# Variants of an antibody Fv against an ArsR family regulator

The target was an ArsR family transcriptional regulator from unclassified Candidatus Bathyarchaeota.

Target sequence: MRTPLHTAIVELLAKNPSGLTDVEIYEKLKEQYEELSFNQLMKILLKLEINGIVRVTRYQKDTLKVELLTE

Starting Fv, numbered sequentially along each chain: VH: QITLKESGPTLVKPTQTLTLTCTFSGFVGERTRVTDSWIRQPPGKALEWLASILTETASENNPSLKSRLTVTKDTSKNQVVLTMTNMDPVDTATYYCARMQQDFSAYSGSGVWGQGTLVTVSS VL: DIQMTQSPSSLSTSVGDRVTITCRASQGIDDDLAWYQQKPGKAPKLLIYAASNLESGVASRFSGSGSGTDFTFTISSLQPEDVATYFCQQTETLPQTFGQGTKLEIK

The two are predicted to dock like this:
């Protein structure tokens, strides 16, 4: 059984403490989650941000930078 | 106001490669992200999504056509290009490009469409 | 692939009538559903996005509802200019898929 998508995102960000762009996260996850749409990813990132798990900031004009929040 | 226009050949022979260009013109407002798509409609049939492109390096392709499709985006030229190999008469359709708004809070459907271009595949 | 089953396939009714069209997804798509109007020879026009949100500039007689697998599109009072084909699109899961459409006519 595959890891839940939100868990996979958190694990990926933990391995990349300086953060990843939303495009980089999408490309890395698509290898295991072939049906993943960018829209699904955006919804999950919003939930993670609202719950205080990640920080999302603008990076360049048309991408977002996502960082795992640590206490 | 953003407008989209498809350009390319309207008649293609079977086995040839189709190349279509979508050119964006006009400019209004800023967006966090836009996603550009190719969608086709065979005469009298449902729309079929072909591909969407997020960045010059990130795209989503319809798996049923994956081996035949290439989509590229050149933001400096305001262009998205569809290349589709080994055309067959069943690929006869009106081809549209469309722009979807995509931001962190909500996904929108495709609010801006080109006029479409009919591509006929016949000998 | 997520199949979008749209019903009815065609509908003929009178000006002023309430029109209801449904889309059913073969698996859950949350609220990632759009409704379009398409007139002959024209590109689709977006009416409703995210299942229930009215696109800017679209008449208020159009509405949408639903989430998960069952979605409804409504025209509260049919006007002559509403003669068109209407269809839904899901964008939750790749590949994106469209309903086959409902051809709406006036008696």
């Amino acid at each position: 059984m595959r890891t839940p998508l939100h868990t996979a995102i958190v694990e990926l960000l933990a391995k990349n403490p300086s953060g990843l762009t939303d495009v980089e996260i999408y490309e890395k996850l698509k290898e295991q989650y072939e049906e993943l749409s960018f829209n699904q990813l955006m919804k999950i990132l919003l939930k993670l941000e609202i719950n205080g798990i990640v920080r999302v900031t603008r990076y360049q004009k048309d991408t977002l930078k996502v960082e795992l929040l640590t206490e | 106001q953003i407008t989209l226009k498809e350009s390319g050949p309207t008649l293609v022979k079977p086995t040839q490669t189709l190349t279509l260009t979508c050119t964006f013109s006009g400019f209004v407002g800023e967006r966090t992200r836009v996603t550009d798509s190719w969608i086709r409609q065979p005469p009298g049939k449902a729309l079929e999504w072909l591909a969407s492109i997020l960045t010059e390096t990130a795209s989503e392709n319809n798996p049923s056509l994956k081996s035949r499709l290439t989509v590229t985006k050149d933001t400096s030229k305001n262009q998205v290009v569809l290349t589709m190999t080994n055309m067959d008469p069943v690929d006869t359709a009106t081809y549209y490009c469309a722009r979807m708004q995509q931001d962190f809070s909500a996904y929108s459907g495709s609010g801006v469409w080109g006029q479409g271009t009919l591509v006929t595949v016949s000998s | 692939d997520i199949q979008m089953t749209q019903s009815p396939s065609s509908l003929s009714t009178s000006v002023g009538d309430r029109v209801t069209i449904t889309c059913r997804a073969s698996q859950g798509i949350d609220d990632d559903l759009a409704w379009y109007q398409q007139k002959p020879g024209k590109a689709p026009k977006l009416l409703i996005y995210a299942a229930s949100n009215l696109e800017s500039g679209v008449a208020s007689r159009f509405s949408g509802s639903g989430s998960g697998t069952d979605f409804t599109f409504t025209i509260s009072s049919l006007q002559p200019e509403d003669v068109a084909t209407y269809f839904c699109q899901q964008t939750e899961t790749l590949p994106q898929t469209f309903g086959q459409g409902t051809k709406l006519e006036i008696k």

All structures and binding outcomes described here were predicted by a model, and none was measured in an experiment.

## The VH loops facing the target's strands and neighbouring helices

Step 1 introduced VH R31→S, which ranked about level with the starting design, so the start remained the reference. In CDR-H1, the arginine had only grazed target K61, and the serine made an equally faint contact with target R58. Arginine can reach far to form a salt bridge, but in this pose it had none to lose.

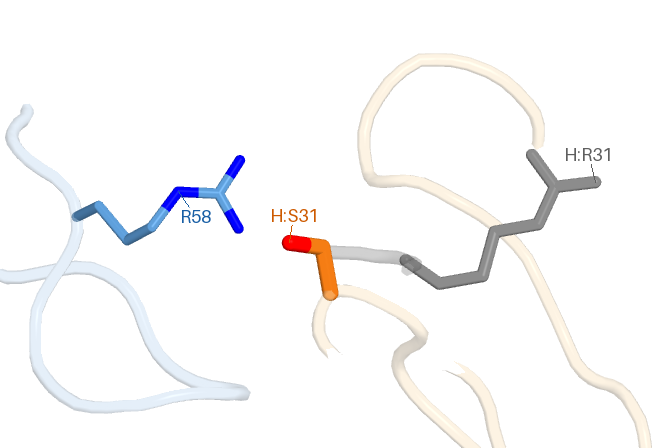
VH R31→S beside target R58, with the old side chain in gray, the new one in orange and the target in blue. These views use one predicted model apiece and draw its polar contacts as dashes; a bond that most other predictions lack is treated as absent in the text.

In step 2, VH F104→W left the modelled interaction essentially unchanged and was not kept. The CDR-H3 phenylalanine had rested on a hydrophobic patch formed by target L45, L46, V56 and L64, where a helix met the strands. Tryptophan covered the same patch and extended to target E49.

Elsewhere, VH Y107 gained a hydrogen bond to target E49 and the VL T91 backbone gained one to target N39, while VL T93 lost its packing against target E35. The patch apparently had room for a larger ring, but the added contacts brought no net benefit.

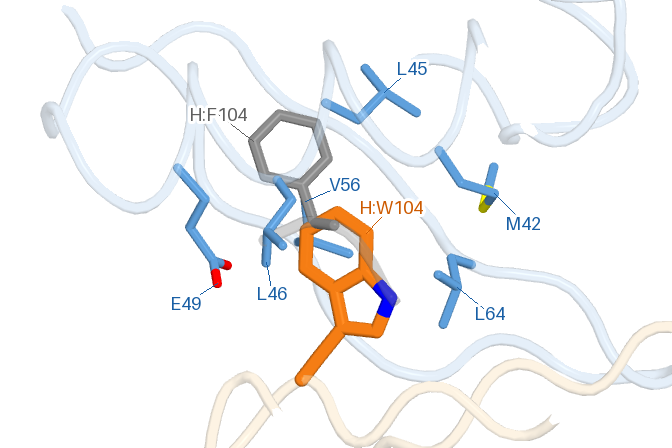
VH F104→W with target M42, L45, L46, E49, V56 and L64, the old binder superimposed on the new pose.

Step 3, VH R33→N, ranked lower and was dropped. This CDR-H1 arginine had formed a salt bridge with target D22, lain against target F38 and hydrogen-bonded to the backbone of target D62. Asparagine merely brushed target K61 and D62. Being short and neutral, it probably lacked both the reach and the charge to replace those interactions.

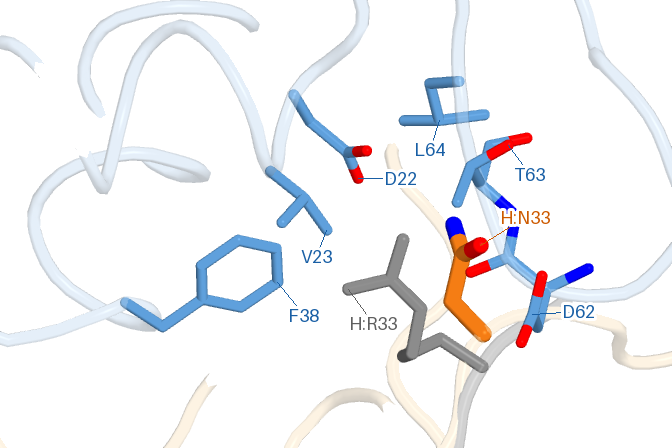
VH R33→N among target D22, V23, F38, D62, T63 and L64.

With VH R31→Q in step 4, the ranking hardly moved and the reference stayed in place. Glutamine packed against target R58, whereas arginine had only skimmed target K61, but VH E60 lost its hydrogen bond to target Y26. The gain and the loss may have offset each other. Taken with the serine variant, the result suggested that this pose depended little on the side chain at VH 31.

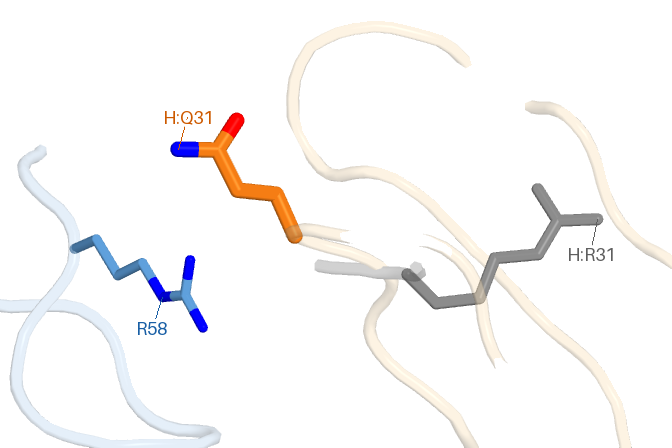
VH R31→Q next to target R58, the old binder superimposed on the new pose.

Step 5 tried VH S105→M, with no appreciable change in the modelled interaction. The serine had made only marginal contact with target L46, while the longer, nonpolar methionine lay against target L46 and V56. Neighbouring VH F104 already covered both residues, so there may have been little left to gain by burying them further. The mutation was not carried forward.

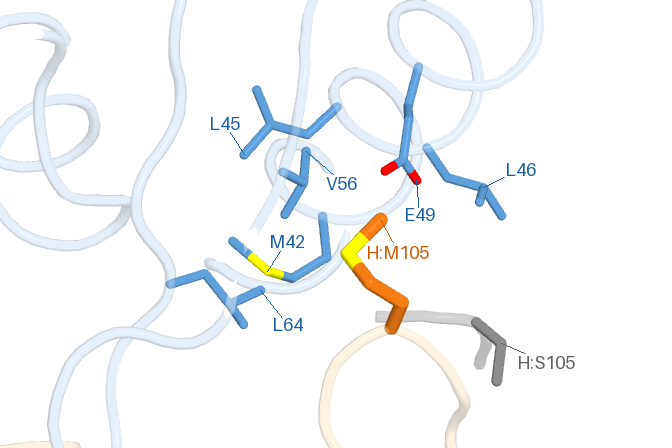
VH S105→M alongside target M42, L45, L46, E49, V56 and L64.

After VH R33→H in step 6, the modelled interaction got weaker, and arginine was retained. Histidine hydrogen-bonded to target D22 and packed against target F38, M42 and L64, but the salt bridge and the bond to the target D62 backbone were gone. Farther away, VL D30 gained packing against target K43, and VL T93 lost its packing against target E35.

Histidine stayed much more engaged than asparagine had, yet both fell short. Since histidine is mostly uncharged near neutral pH, the likely common cause was the loss of a long, positive side chain opposite target D22.

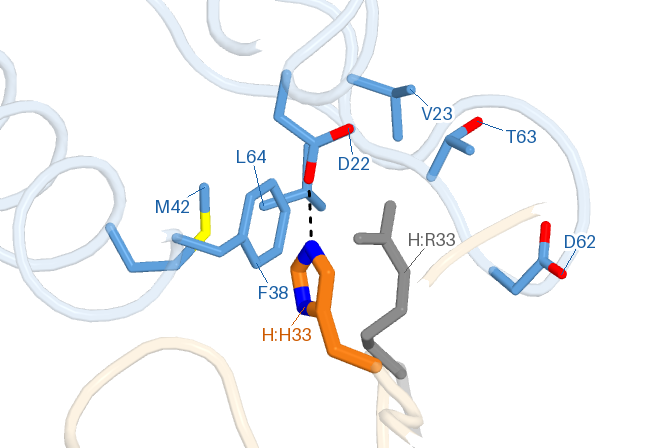
VH R33→H with target residues including D22, F38, M42, D62 and L64.

VH T57→K, in step 7, ranked alongside the reference and was set aside. At this CDR-H2 position, threonine and lysine alike barely reached target E27, although the VH Y107 backbone picked up a hydrogen bond to target N39. Placing a positive charge near a glutamate did not produce a salt bridge, an interaction that also requires the charged groups to meet.

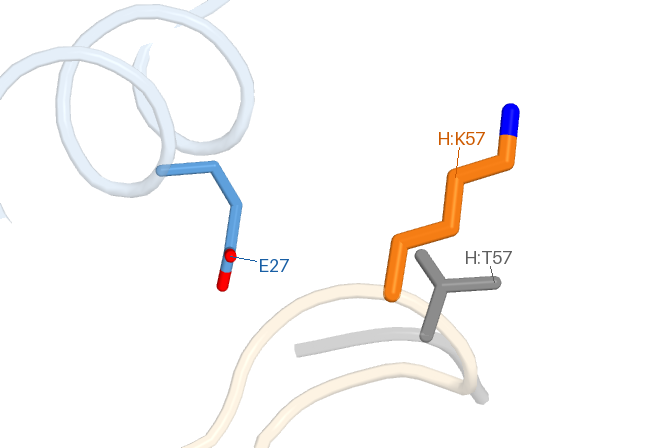
VH T57→K near target E27.

Step 8 made VH F104→V, and the design ranked lower, leaving the reference as it was. Where phenylalanine had spanned target L45, L46, V56 and L64, valine held on to L64 alone. A new salt bridge between VL D30 and target K47 did not make up the difference. Because tryptophan had been tolerated, the patch seemed to need a side chain broad enough to cover it, beyond simply being nonpolar.

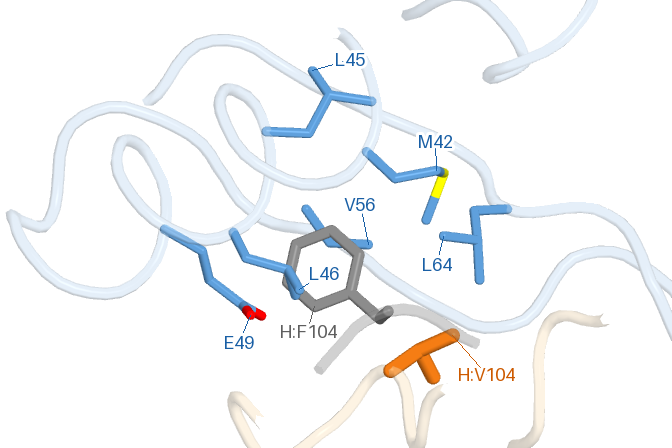
VH F104→V opposite target M42, L45, L46, E49, V56 and L64.

## CDR-H3 and CDR-H2 around target F38 and N39

In step 9, VH Q102→Y made the modelled interaction stronger, and this variant became the reference. The glutamine had leaned on target F38. Tyrosine instead hydrogen-bonded to target N39 and packed along N39, M42 and L46, which occupied successive turns of one helix. A broad ring with a polar tip plausibly suited this partly polar, partly hydrophobic surface.

New packing also appeared between VH R33 and target D22, VH T35 and target F38, and VH L54 and target Y26. Some of the benefit may therefore have come from a closer fit across the VH loops.

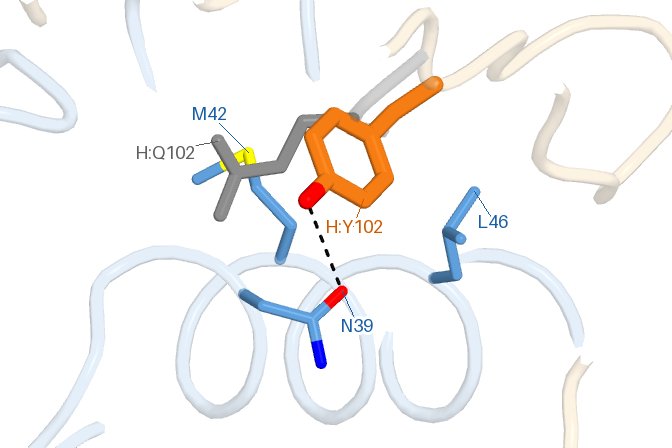
VH Q102→Y with target N39, M42 and L46, the old binder superimposed on the new pose.

Step 10 added VH L54→N to that reference, and the modelled interaction weakened. The CDR-H2 leucine had touched both target Y26 and F38, while asparagine kept only F38. VH T55 gained packing against target V23, but VH T35 lost its packing against target F38. Leucine and asparagine are similar in shape, so the polar amide was probably a poorer partner for the aromatic rings. Leucine stayed.

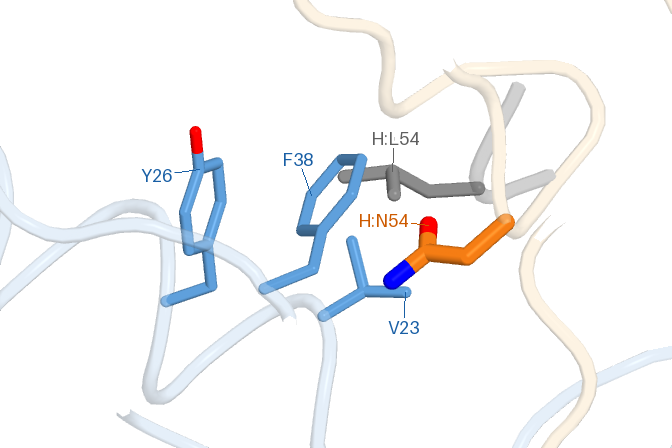
VH L54→N beside target V23, Y26 and F38.

## CDR-L3 at the start of the target helix

Step 11, VL E92→G, ranked higher and joined VH Y102 in the reference. The glutamate had hydrogen-bonded to target Q40 and, through its backbone, to target S37. Glycine gave up the Q40 bond, kept the one to S37 and added a backbone-to-backbone hydrogen bond with that same residue.

Nearby, packing formed between VL D31 and target K43, VL D32 and target Q40, and VL L94 and target E35. VL T91 lost its hydrogen bond and packing with target N39. Glycine's small size and backbone freedom may have let the loop settle closer, outweighing the contacts it cost.

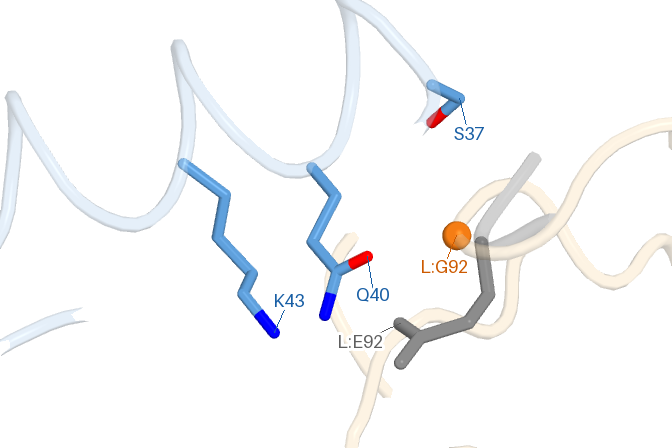
VL E92→G with target S37, Q40 and K43.

The mutation in step 12 was VL Q96→E, which made no real difference to the ranking and was not adopted. Glutamate formed a hydrogen bond with target N39, which glutamine had scarcely touched. A close approach between the like charges of VH R31 and target R55 disappeared, as did the packing of VL D31 against target K43. The cost of drawing a carboxylate out of water may have cancelled the value of the new bond.

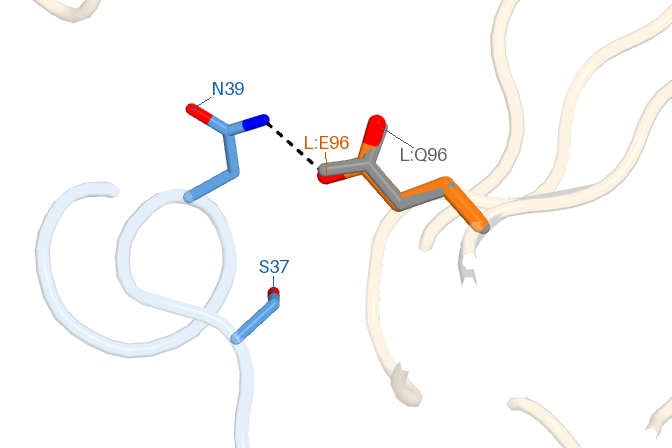
VL Q96→E near target S37 and N39.

## VH side chains along the helix from target F38 to L46

With VH T35→V in step 13, the modelled interaction got stronger, and the mutation was carried forward. In the reference at that point, the CDR-H1 threonine had only light contact with target F38 and N39, and valine packed against both. VL Q96 gained a hydrogen bond to target N39, while VH F104 lost its packing against target M42.

Valine has nearly the shape of threonine, with a methyl in place of the hydroxyl. The gain thus suggested a preference for a nonpolar surface beside the target F38 ring.

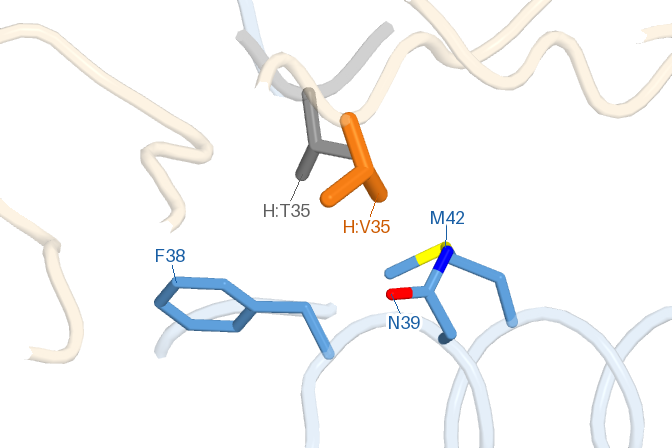
VH T35→V alongside target F38, N39 and M42.

Step 14 introduced VH G109→I, which ranked higher and became the reference. The CDR-H3 glycine had made no consistent contact with the target. Isoleucine reached target L46, probably burying more of that hydrophobic side chain. Methionine at VH 105 had also reached L46 without benefit, though in an earlier reference, and the contacts alone did not explain the difference.

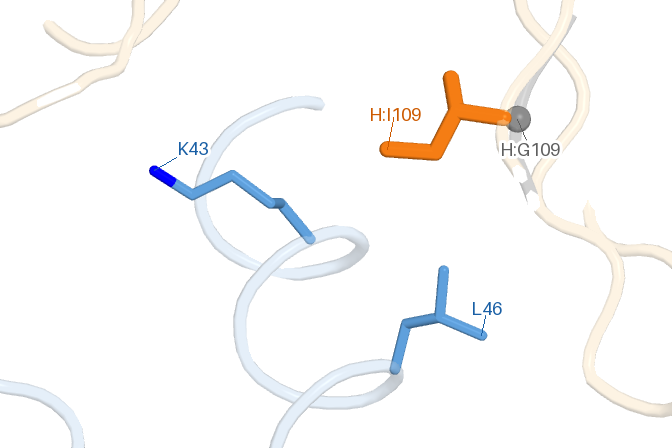
VH G109→I next to target K43 and L46.

In step 15, VH Y102→F ranked about the same as the reference, so tyrosine remained. By then the tyrosine packed against target N39, M42 and K43 and hydrogen-bonded to both the side chain and backbone of N39. Phenylalanine lost those bonds, kept the packing and added target L46. Packing between VH V35 and target N39 and between VL D32 and target Q40 was lost too, along with the VL Q96 bond to target N39. That the ranking held suggested that the ring mattered more than its hydroxyl.

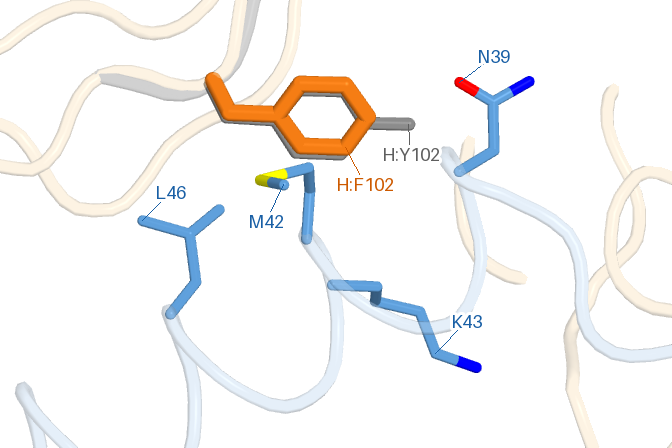
VH Y102→F with target N39, M42, K43 and L46.

## The interface as a whole

The best design was the reference from step 14, carrying VH T35→V, VH Q102→Y, VH G109→I and VL E92→G. It ranked far higher than the start, and its interface was predicted with confidence.

Final Fv: VH: QITLKESGPTLVKPTQTLTLTCTFSGFVGERTRVVDSWIRQPPGKALEWLASILTETASENNPSLKSRLTVTKDTSKNQVVLTMTNMDPVDTATYYCARMQYDFSAYSISGVWGQGTLVTVSS VL: DIQMTQSPSSLSTSVGDRVTITCRASQGIDDDLAWYQQKPGKAPKLLIYAASNLESGVASRFSGSGSGTDFTFTISSLQPEDVATYFCQQTGTLPQTFGQGTKLEIK

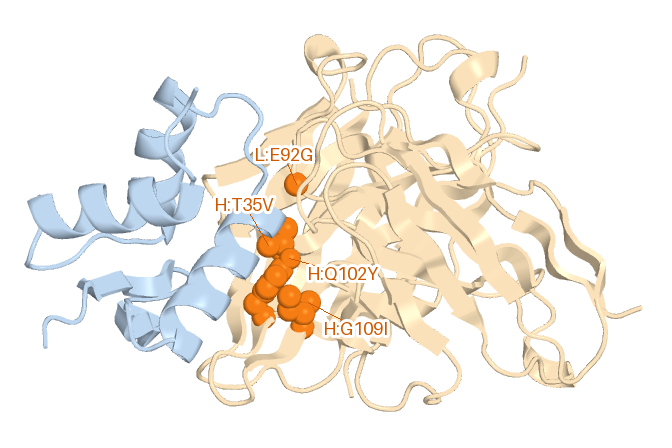
The whole final complex, with the target in pale blue, the binder in pale orange and the side chains that differ from the start as orange spheres.

The predictions favored broad coverage of the target helix that began at F38 and of the hydrophobic patch beside it. That meant an aromatic ring at VH 102, either tyrosine or phenylalanine, and a large one at VH 104, either phenylalanine or tryptophan. Aliphatic residues were preferred around them, with VH V35 and L54 against target F38 and VH I109 against target L46.

Among the polar contacts, the predictions favored arginine at VH 33, paired with target D22 and, in the final complex, D62. Glycine was preferred to glutamate at VL 92, where the backbone bonded to target S37. The final interface also included salt bridges from VL D31 and D32 to target K43, and hydrogen bonds from VH E60 to target Y26 and the F38 backbone, although no step varied these binder residues.

The changes to avoid, by these predictions, were shrinking VH 104 to valine, making VH 54 polar and trading VH R33 for a shorter, neutral residue. Mutations at VH 31, 57 and 105 and at VL 96 earned nothing, even when they added contacts. That tolerance may have depended on the pose: VH R31 formed a salt bridge with target E49 in the final complex and was not retested there.